User: The target is a DUF4440 domain-containing protein from Amycolatopsis, possibly just one domain of it, and the binder is a nanobody.

Target sequence: MLRPSAGANFEGVETFEELLTRWRDAEARGDARAWEPLLAADFRGDGPAGRVLGKADWPGRAPSGAFRWTILRVTPSVGVATGHRDGAGCTVVAARRAGRWQIVNVQRGS

Starting nanobody: QVQLQESGGGLVQAGGSLRLSCAASGSTVRLNRMGWYRQAPGKLRELVAAISYDGITGYADSVKGRFTISRDNAKNTVYLQMNSLKAEDTAVYYCNARSATPYSITDYWGQGTQVTVSS

Predicted complex (target, then binder):
């Protein structure tokens, strides 16, 4: 198996789809150390009882392999996907800033 | 099921150029990223260059300005133009492709092609 060498810097080549899959895997494991860095500092998400939560208050979820998403739009700097998370519809928005994709919004659909 | 077919390796004099190609076949999903790794004898394998489906590129510091990666999405083919080759560039070069789906991130690898730069 091939492995990246030390000193290579390819952070900027990550795609929106890779971000989404990493986020799904980290949330499914309940691994806050893995999912928290994937959220932007200005992250806003729909939480329990309709509250809008920032990154520090985001509870995370562990959807057991049921999280599925479809890409609606990808540009060089913005990605939008819809799907299901914890059995409910949602929209996920990410931005690429300083060469790095991060999730900026998670919104519940009706 | 995804198979990567590399070509373009060989022997070249220092200062010369080579162009590597790698065609992917058998993919039913988008290959979100393609790139090249290399491994010289006695050294750890290193990522040389990568390019996303959207055309965003990255290079190892040792090859910046000399190597150019490009891809043709319609052909699922990645190219590495290697100019101003040095003896330090001698290695086996491996093509890599990556898909990211709602279910997994999967890496695919070629068998490698030898590049030898003689003085």
């Amino acid at each position: 198996m091939l492995r990246p060498s030390a000193g290579a810097n390819f952070e900027g080549v990550e795609t929106f789809e890779e971000l989404l899959t990493r986020w799904r895997d980290a949330e499914a494991r309940g691994d806050a150390r893995a999912w928290e860095p994937l959220l932007a500092a200005d992250f806003r998400g729909d939480g329990p009882a309709g509250r809008v939560l920032g990154k520090a208050d985001w509870p995370g979820r562990a959807p057991s392999g049921a999280f599925r998403w479809t890409i609606l739009r990808v540009t060089p700097s913005v990605g939008v996907a819809t799907g299901h998370r914890d059995g409910a519809g949602c929209t996920v928005v990410a931005a690429r800033r300083a060469g790095r994709w991060q999730i900026v919004n998670v919104q519940r659909g009706s | 099921q995804v198979q990567l077919q590399e070509s373009g390796g060989g022997l070249v004099q220092a200062g010369g150029s080579l162009r590597l190609s790698c065609a992917a076949s058998g993919s039913t999903v988008r290959l979100n990223r393609m790139g090249w790794y290399r491994q010289a004898p006695g050294k750890l394998r290193e990522l040389v260059a990568a390019i996303s489906y959207d055309g965003i590129t990255g290079y190892a510091d040792s090859v910046k300005g000399r190597f150019t990666i490009s891809r043709d999405n319609a052909k699922n083919t990645v190219y590495l133009q290697m100019n101003s080759l040095k003896a330090e560039d001698t290695a086996v070069y491996y093509c890599n492709a990556r898909s990211a789906t709602p279910y997994s991130i999967t890496d695919y690898w070629g068998q490698g092609t030898q590049v030898t730069v003689s003085s």

Where is the site?

Model: It spans the target's N-terminal loops, a helical stretch bearing Glu17, Glu18, Thr21 and Arg24, and a strand containing Trp69. The nanobody approaches with its CDR loops and some framework. Numbering runs sequentially along each chain, without an antibody scheme. All structures and outcomes here are computed, and nothing is measured.

User: What does the first trial, A50W+I51L+I56Y+T57M, do?

Model: It ranks lower than the starting design, our initial baseline. In CDR2, Ala50 rests against target Val13, which the other three residues only graze. The variant has no reliable pose. Added bulk may crowd this surface, but no single substitution can be blamed.

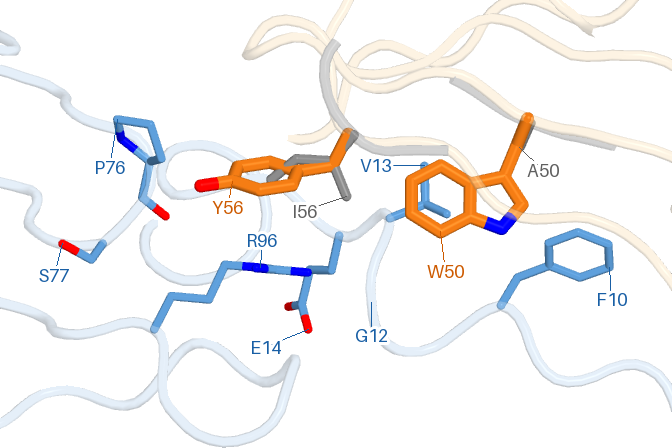
I56Y and A50W overlaid on the earlier pose near target Val13, Pro76 and Arg96, with old side chains gray, new ones orange and target residues blue. The close-ups each come from a single predicted structure, whose polar contacts are dashed; the text goes by what most predictions agree on, which may be fewer bonds.

User: What about P102W?

Model: The predicted effect is negative. Pro102 in CDR3 lies against target Trp69 and makes a backbone hydrogen bond to target Arg24. With tryptophan the placement is uncertain, so contacts cannot explain the result.

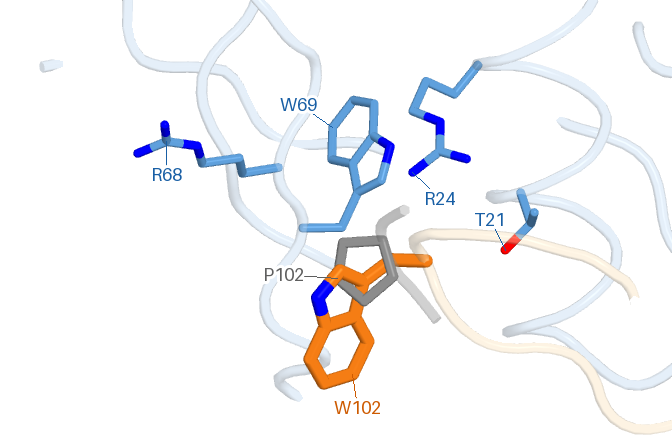
P102W beside target Arg24, Arg68 and Trp69.

User: And R30P?

Model: It is predicted to bind worse. Arg30 in CDR1 forms a salt bridge with target Glu17. No dependable pose emerges with proline, which cannot pair with that charge and may also constrain the loop.

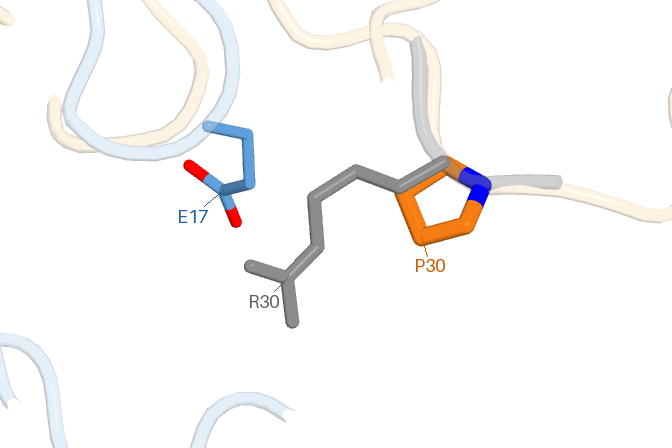
R30P overlaid on the earlier pose near target Glu17.

User: How does D54E fare?

Model: It is predicted to be helpful and becomes the baseline. Asp54 in CDR2 hardly reaches target Val74, whereas glutamate packs against both Val74 and Thr75. Binder Asn32 also gains packing on target Glu17. The extra reach seems to outweigh bringing a negative charge near Glu17.

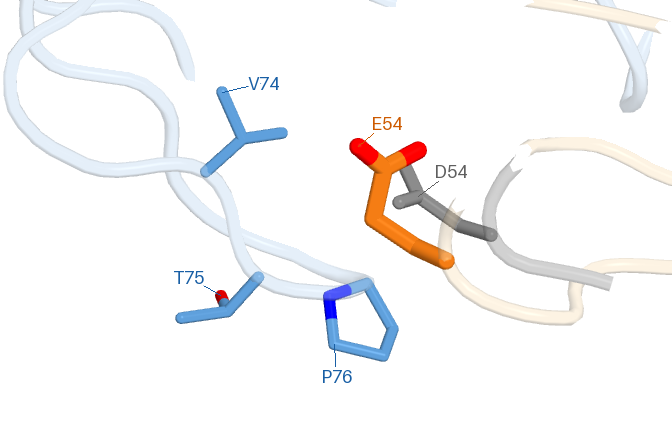
D54E beside target Val74, Thr75 and Pro76.

User: What happens with R33K?

Model: It ranks higher and is carried forward. In the baseline, Arg33 of CDR1 packs on target Val13. Lysine contacts target Phe10, Val13 and Thr15, hydrogen-bonds to the Val13 backbone and forms a salt bridge with Glu18, as arginine does in the starting design. Its compact charged tip probably fits better. CDR3 gains packing on target Arg68 but gives up some contacts with Glu18 and Thr21.

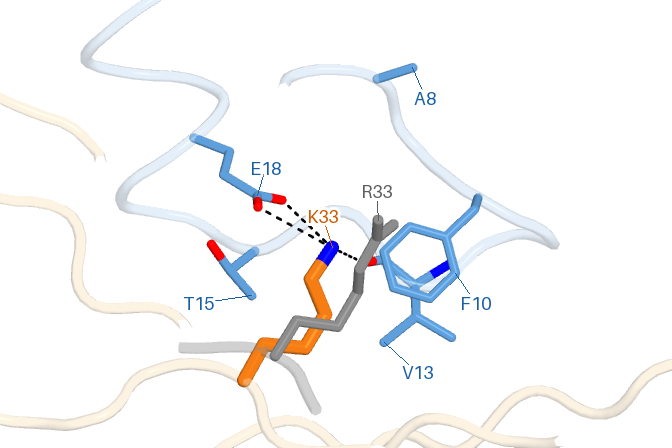
R33K among target Phe10, Val13, Thr15 and Glu18.

User: And S52D+E54D+Y59W+D107T?

Model: The predicted effect is strongly negative, and no trustworthy pose remains. Of these binder residues, only Glu54 has substantial contact, along target Val74, Thr75 and Pro76. Shortening it undoes an earlier gain, though the other substitutions may contribute.

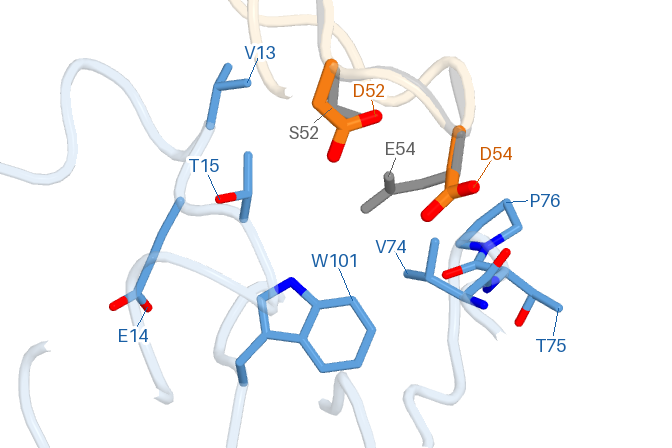
E54D and S52D overlaid on the earlier pose near target Thr15, Val74 and Pro76.

User: What about T57N+G58T+T101D+P102V?

Model: This ranks far lower, with no settled placement. Binder Pro102 carries the main contacts, with target Arg24, Arg68 and Trp69, while the others only brush the surface. Their separate effects are unknown.

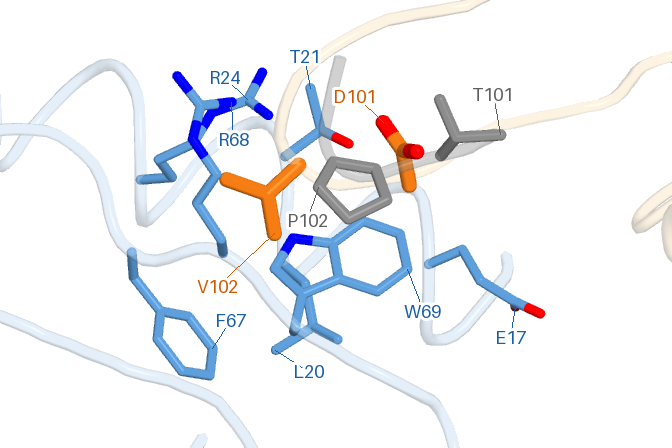
P102V and T101D overlaid on the earlier pose near target Thr21, Arg24 and Trp69.

User: How does R98H do?

Model: It is predicted to be harmful. Arg98 in CDR3 forms a salt bridge with target Glu18, which the shorter, mostly neutral histidine scarcely reaches. Binder Lys33 and Ala50 also lose contacts with target Val13. Both length and charge appear to matter.

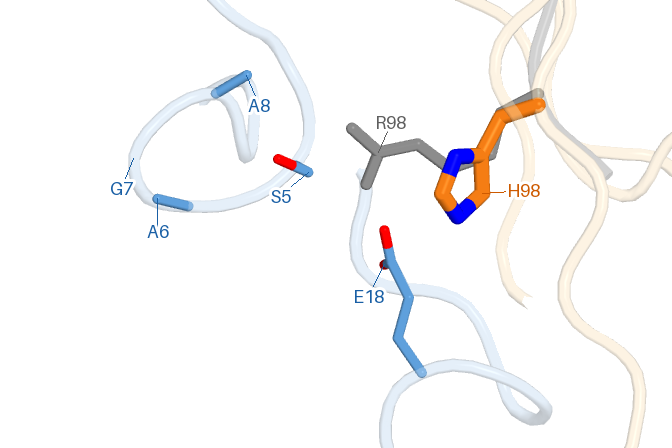
R98H near target Ala8 and Glu18.

User: And G58R?

Model: It is predicted to bind far worse. Gly58 in CDR2 skims target Glu11 and Val13, and arginine leaves the pose unresolved despite the nearby acid. Space may be tight, or the backbone may need glycine's flexibility.

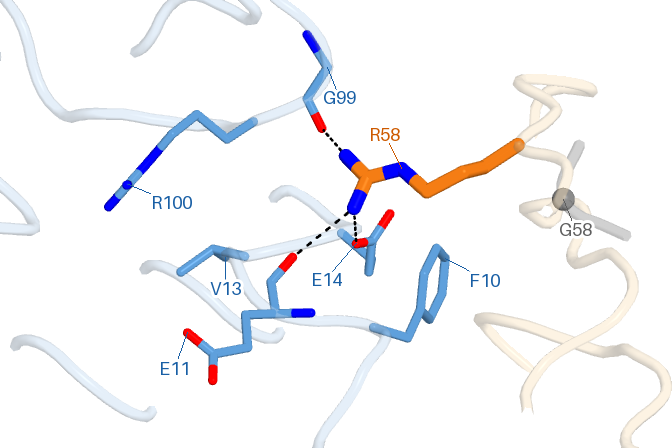
G58R near target Glu11, Val13 and Glu14.

User: What does N32H+K33N+P102V+I105T do?

Model: It ranks far lower and yields no credible pose. Every replaced residue has a role: Asn32 hydrogen-bonds to target Thr15, Lys33 pairs with target Glu18, Pro102 lies on target Trp69, and Ile105 on target Thr21. Losing lysine's charge is one plausible cause among several.

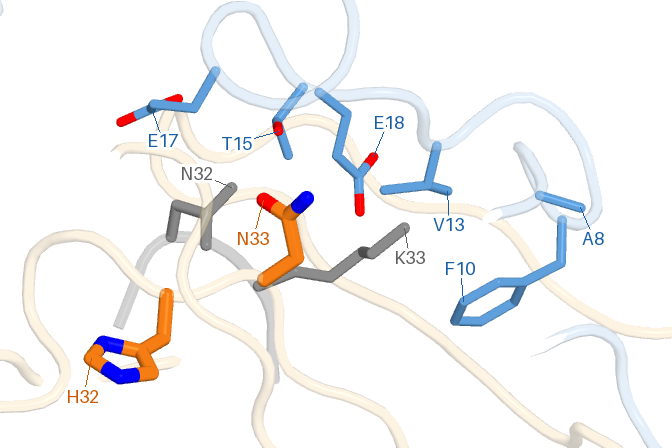
K33N and N32H overlaid on the earlier pose near target Val13, Thr15, Glu17 and Glu18.

User: And N32D+I56V+Y103W+I105F?

Model: This is predicted to be very harmful, and the placement is again uncertain. The original residues pack on target Glu17, Pro76, Arg68 and Thr21, respectively. Aspartate at binder position 32 could repel Glu17, but the trial does not isolate that.

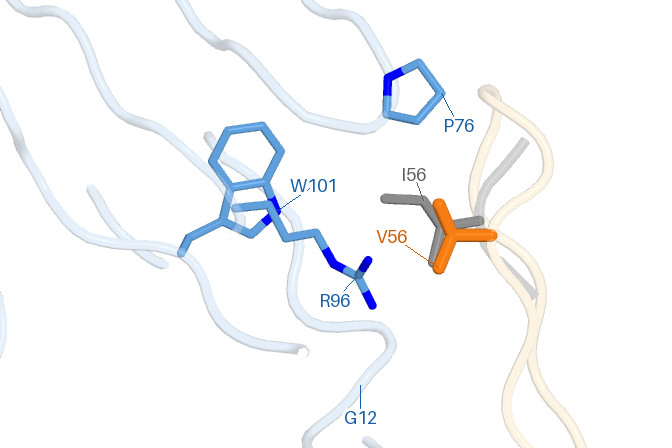
I56V near target Pro76 and Arg96.

User: What about A50M?

Model: The predicted effect is negative. Binder Ala50 sits against target Val13, while methionine only grazes Glu11, Gly12 and Val13. A small side chain seems to fit more snugly.

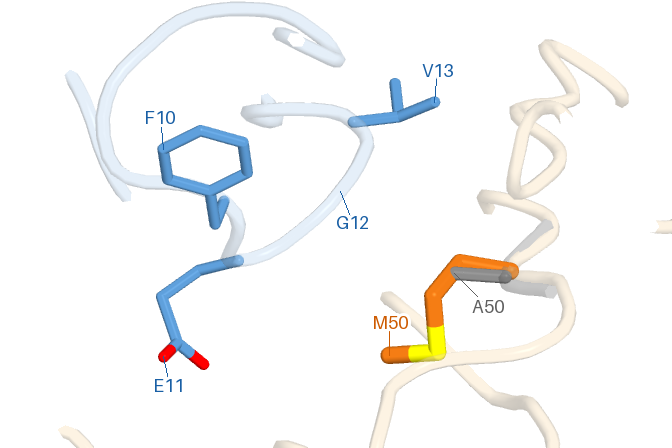
A50M beside target Glu11, Gly12 and Val13.

User: How does P102I fare?

Model: It ranks far lower. Isoleucine keeps the backbone bond to target Arg24 and the packing on Trp69, but trades Arg68 for Leu20, and the pose shifts. Binder Ala100 leaves target Glu17, while binder Thr101 gains a backbone bond to target Thr21. Branching near the backbone may reposition CDR3.

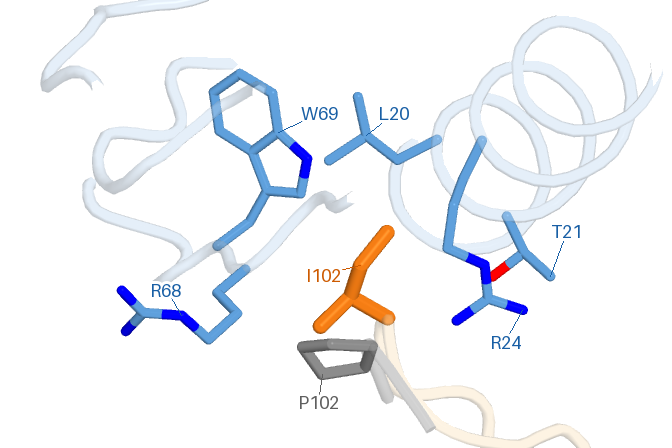
P102I among target Leu20, Arg24, Arg68 and Trp69.

User: And P102K?

Model: It is predicted to bind worse. Lysine retains the contacts with target Arg24 and Trp69, but both it and binder Tyr103 lose target Arg68. Binder Lys33 also loses its bond to the target's Val13 backbone. A positive charge near two arginines may be unfavorable.

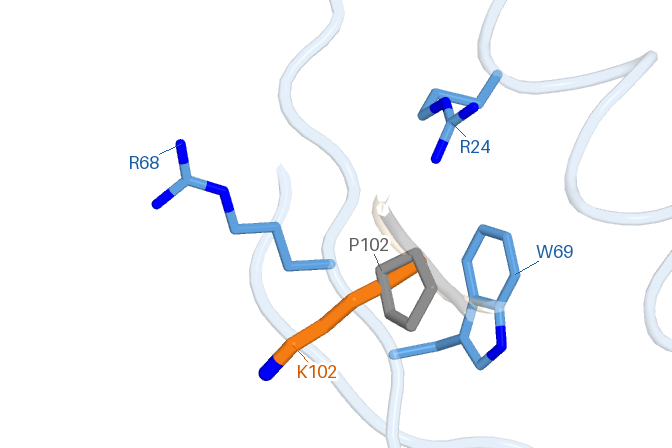
P102K beside target Arg24, Arg68 and Trp69.

User: What happens with E54H?

Model: It ranks lower. Binder Glu54 runs along target Val74, Thr75 and Pro76, whereas histidine holds only Val74, perhaps because its ring follows that surface less well. Binder Arg98 gains packing on target Glu18, but Arg30 loses its salt bridge to target Glu17, and Pro102 leaves target Arg68.

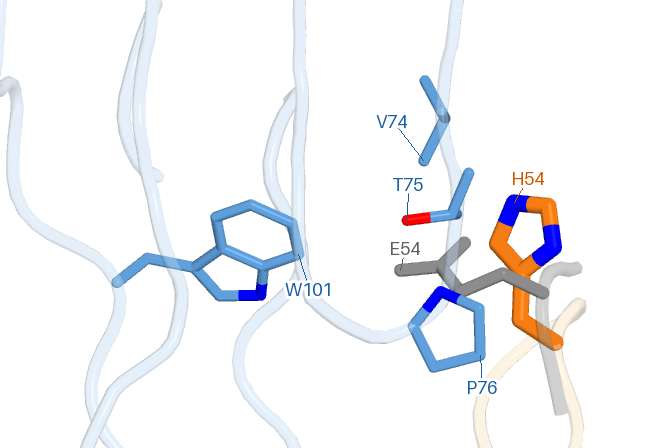
E54H beside target Val74, Thr75 and Pro76.

User: And A50Y?

Model: The predicted effect is strongly negative. Tyrosine exchanges alanine's contact with target Val13 for packing on Glu14 and a hydrogen bond to Arg96. The pose shifts, and binder Lys33 loses Val13 while gaining a salt bridge to target Glu14. As with methionine, bulk seems to spoil the fit at Val13.

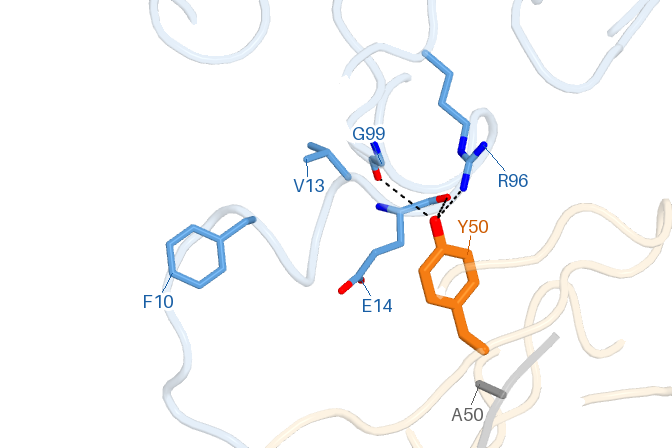
A50Y near target Val13, Glu14 and Arg96.

User: What does S52A+I56V+P102W+I105L do?

Model: It is predicted to bind better and becomes the baseline. The contacts change little: Ala52 grazes target Thr15, Val56 keeps target Pro76 and Arg96, Trp102 keeps target Arg24, Arg68 and Trp69, and Leu105 keeps target Thr21. Binder Arg98 gains packing on target Glu18, while Tyr103 loses target Arg68. Tryptophan could stack against Arg68 and Trp69, yet P102W alone ranks lower on the starting design, so context seems to matter and the credit goes to the set.

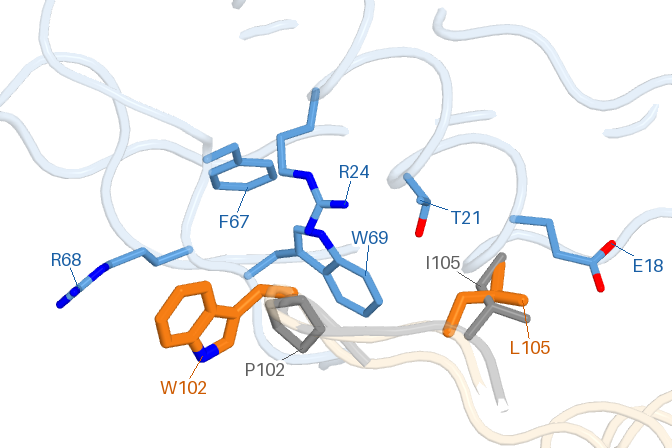
P102W and I105L near target Thr21, Arg24, Arg68 and Trp69.

User: How about T57V?

Model: It is predicted to be harmless, ranking about level, and is not adopted. Threonine and valine are similar in shape, and both only brush target Val13, so the hydroxyl appears to add little.

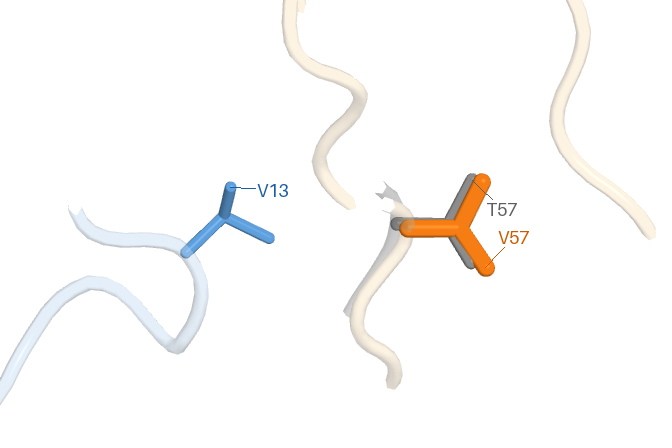
T57V beside target Val13.

User: And A52F+Y59W+R98S+Y103L?

Model: This ranks far lower, with no reliable pose. Binder Ala52, Tyr59 and Tyr103 have only faint contacts, but Arg98 forms a salt bridge with target Glu18. Removing that charge is a likely contributor, given R98H, although the added bulk could also matter.

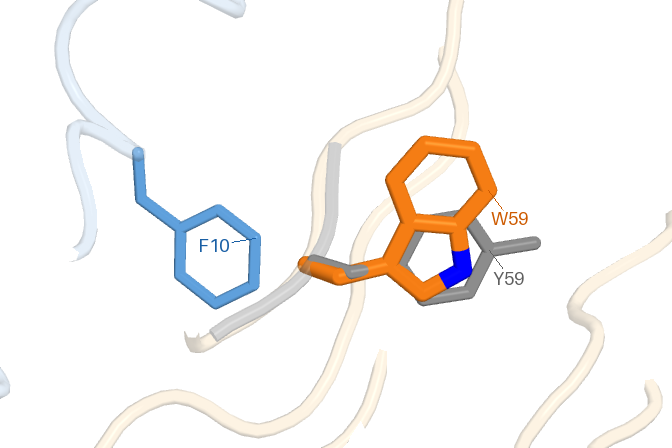
Y59W overlaid on the earlier pose near target Phe10.

User: Which design comes out best overall?

Model: The one carrying R33K+S52A+D54E+I56V+P102W+I105L. It ranks far higher than the start, with moderate confidence in its predicted interface.

Final sequence: QVQLQESGGGLVQAGGSLRLSCAASGSTVRLNKMGWYRQAPGKLRELVAAIAYEGVTGYADSVKGRFTISRDNAKNTVYLQMNSLKAEDTAVYYCNARSATWYSLTDYWGQGTQVTVSS

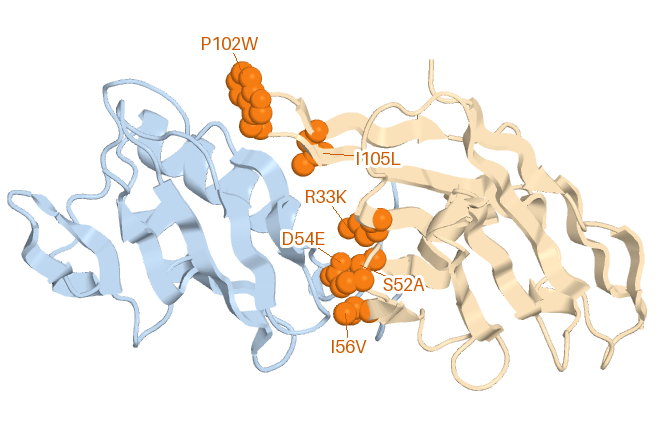
The final complex, with the target pale blue, the binder pale orange and side chains that differ from the start as orange spheres.

User: What does this target want from a binder?

Model: The predictions favor positive side chains facing its acidic helix: binder Arg30 at target Glu17, and binder Lys33 and Arg98 at target Glu18. Nearby, binder Asn32 supplies a hydrogen bond to target Thr15.

In CDR2, they favor a small residue at 50, glycine over arginine at 58, and glutamate at 54 to reach along target Val74 to Pro76. Position 57 accepts threonine or valine, and Val56 packs on target Pro76 and Arg96.

In CDR3, position 102 bonds through its backbone to target Arg24 and covers Arg68 and Trp69, with tryptophan favored only in the combination tried. Aliphatic Leu105 meets target Thr21, while framework Leu47 and Ala60 cover target Phe10.

The predictions argue against bulk at binder position 50, histidine at 54, isoleucine or lysine at 102, and removing the positive charges that face the helix.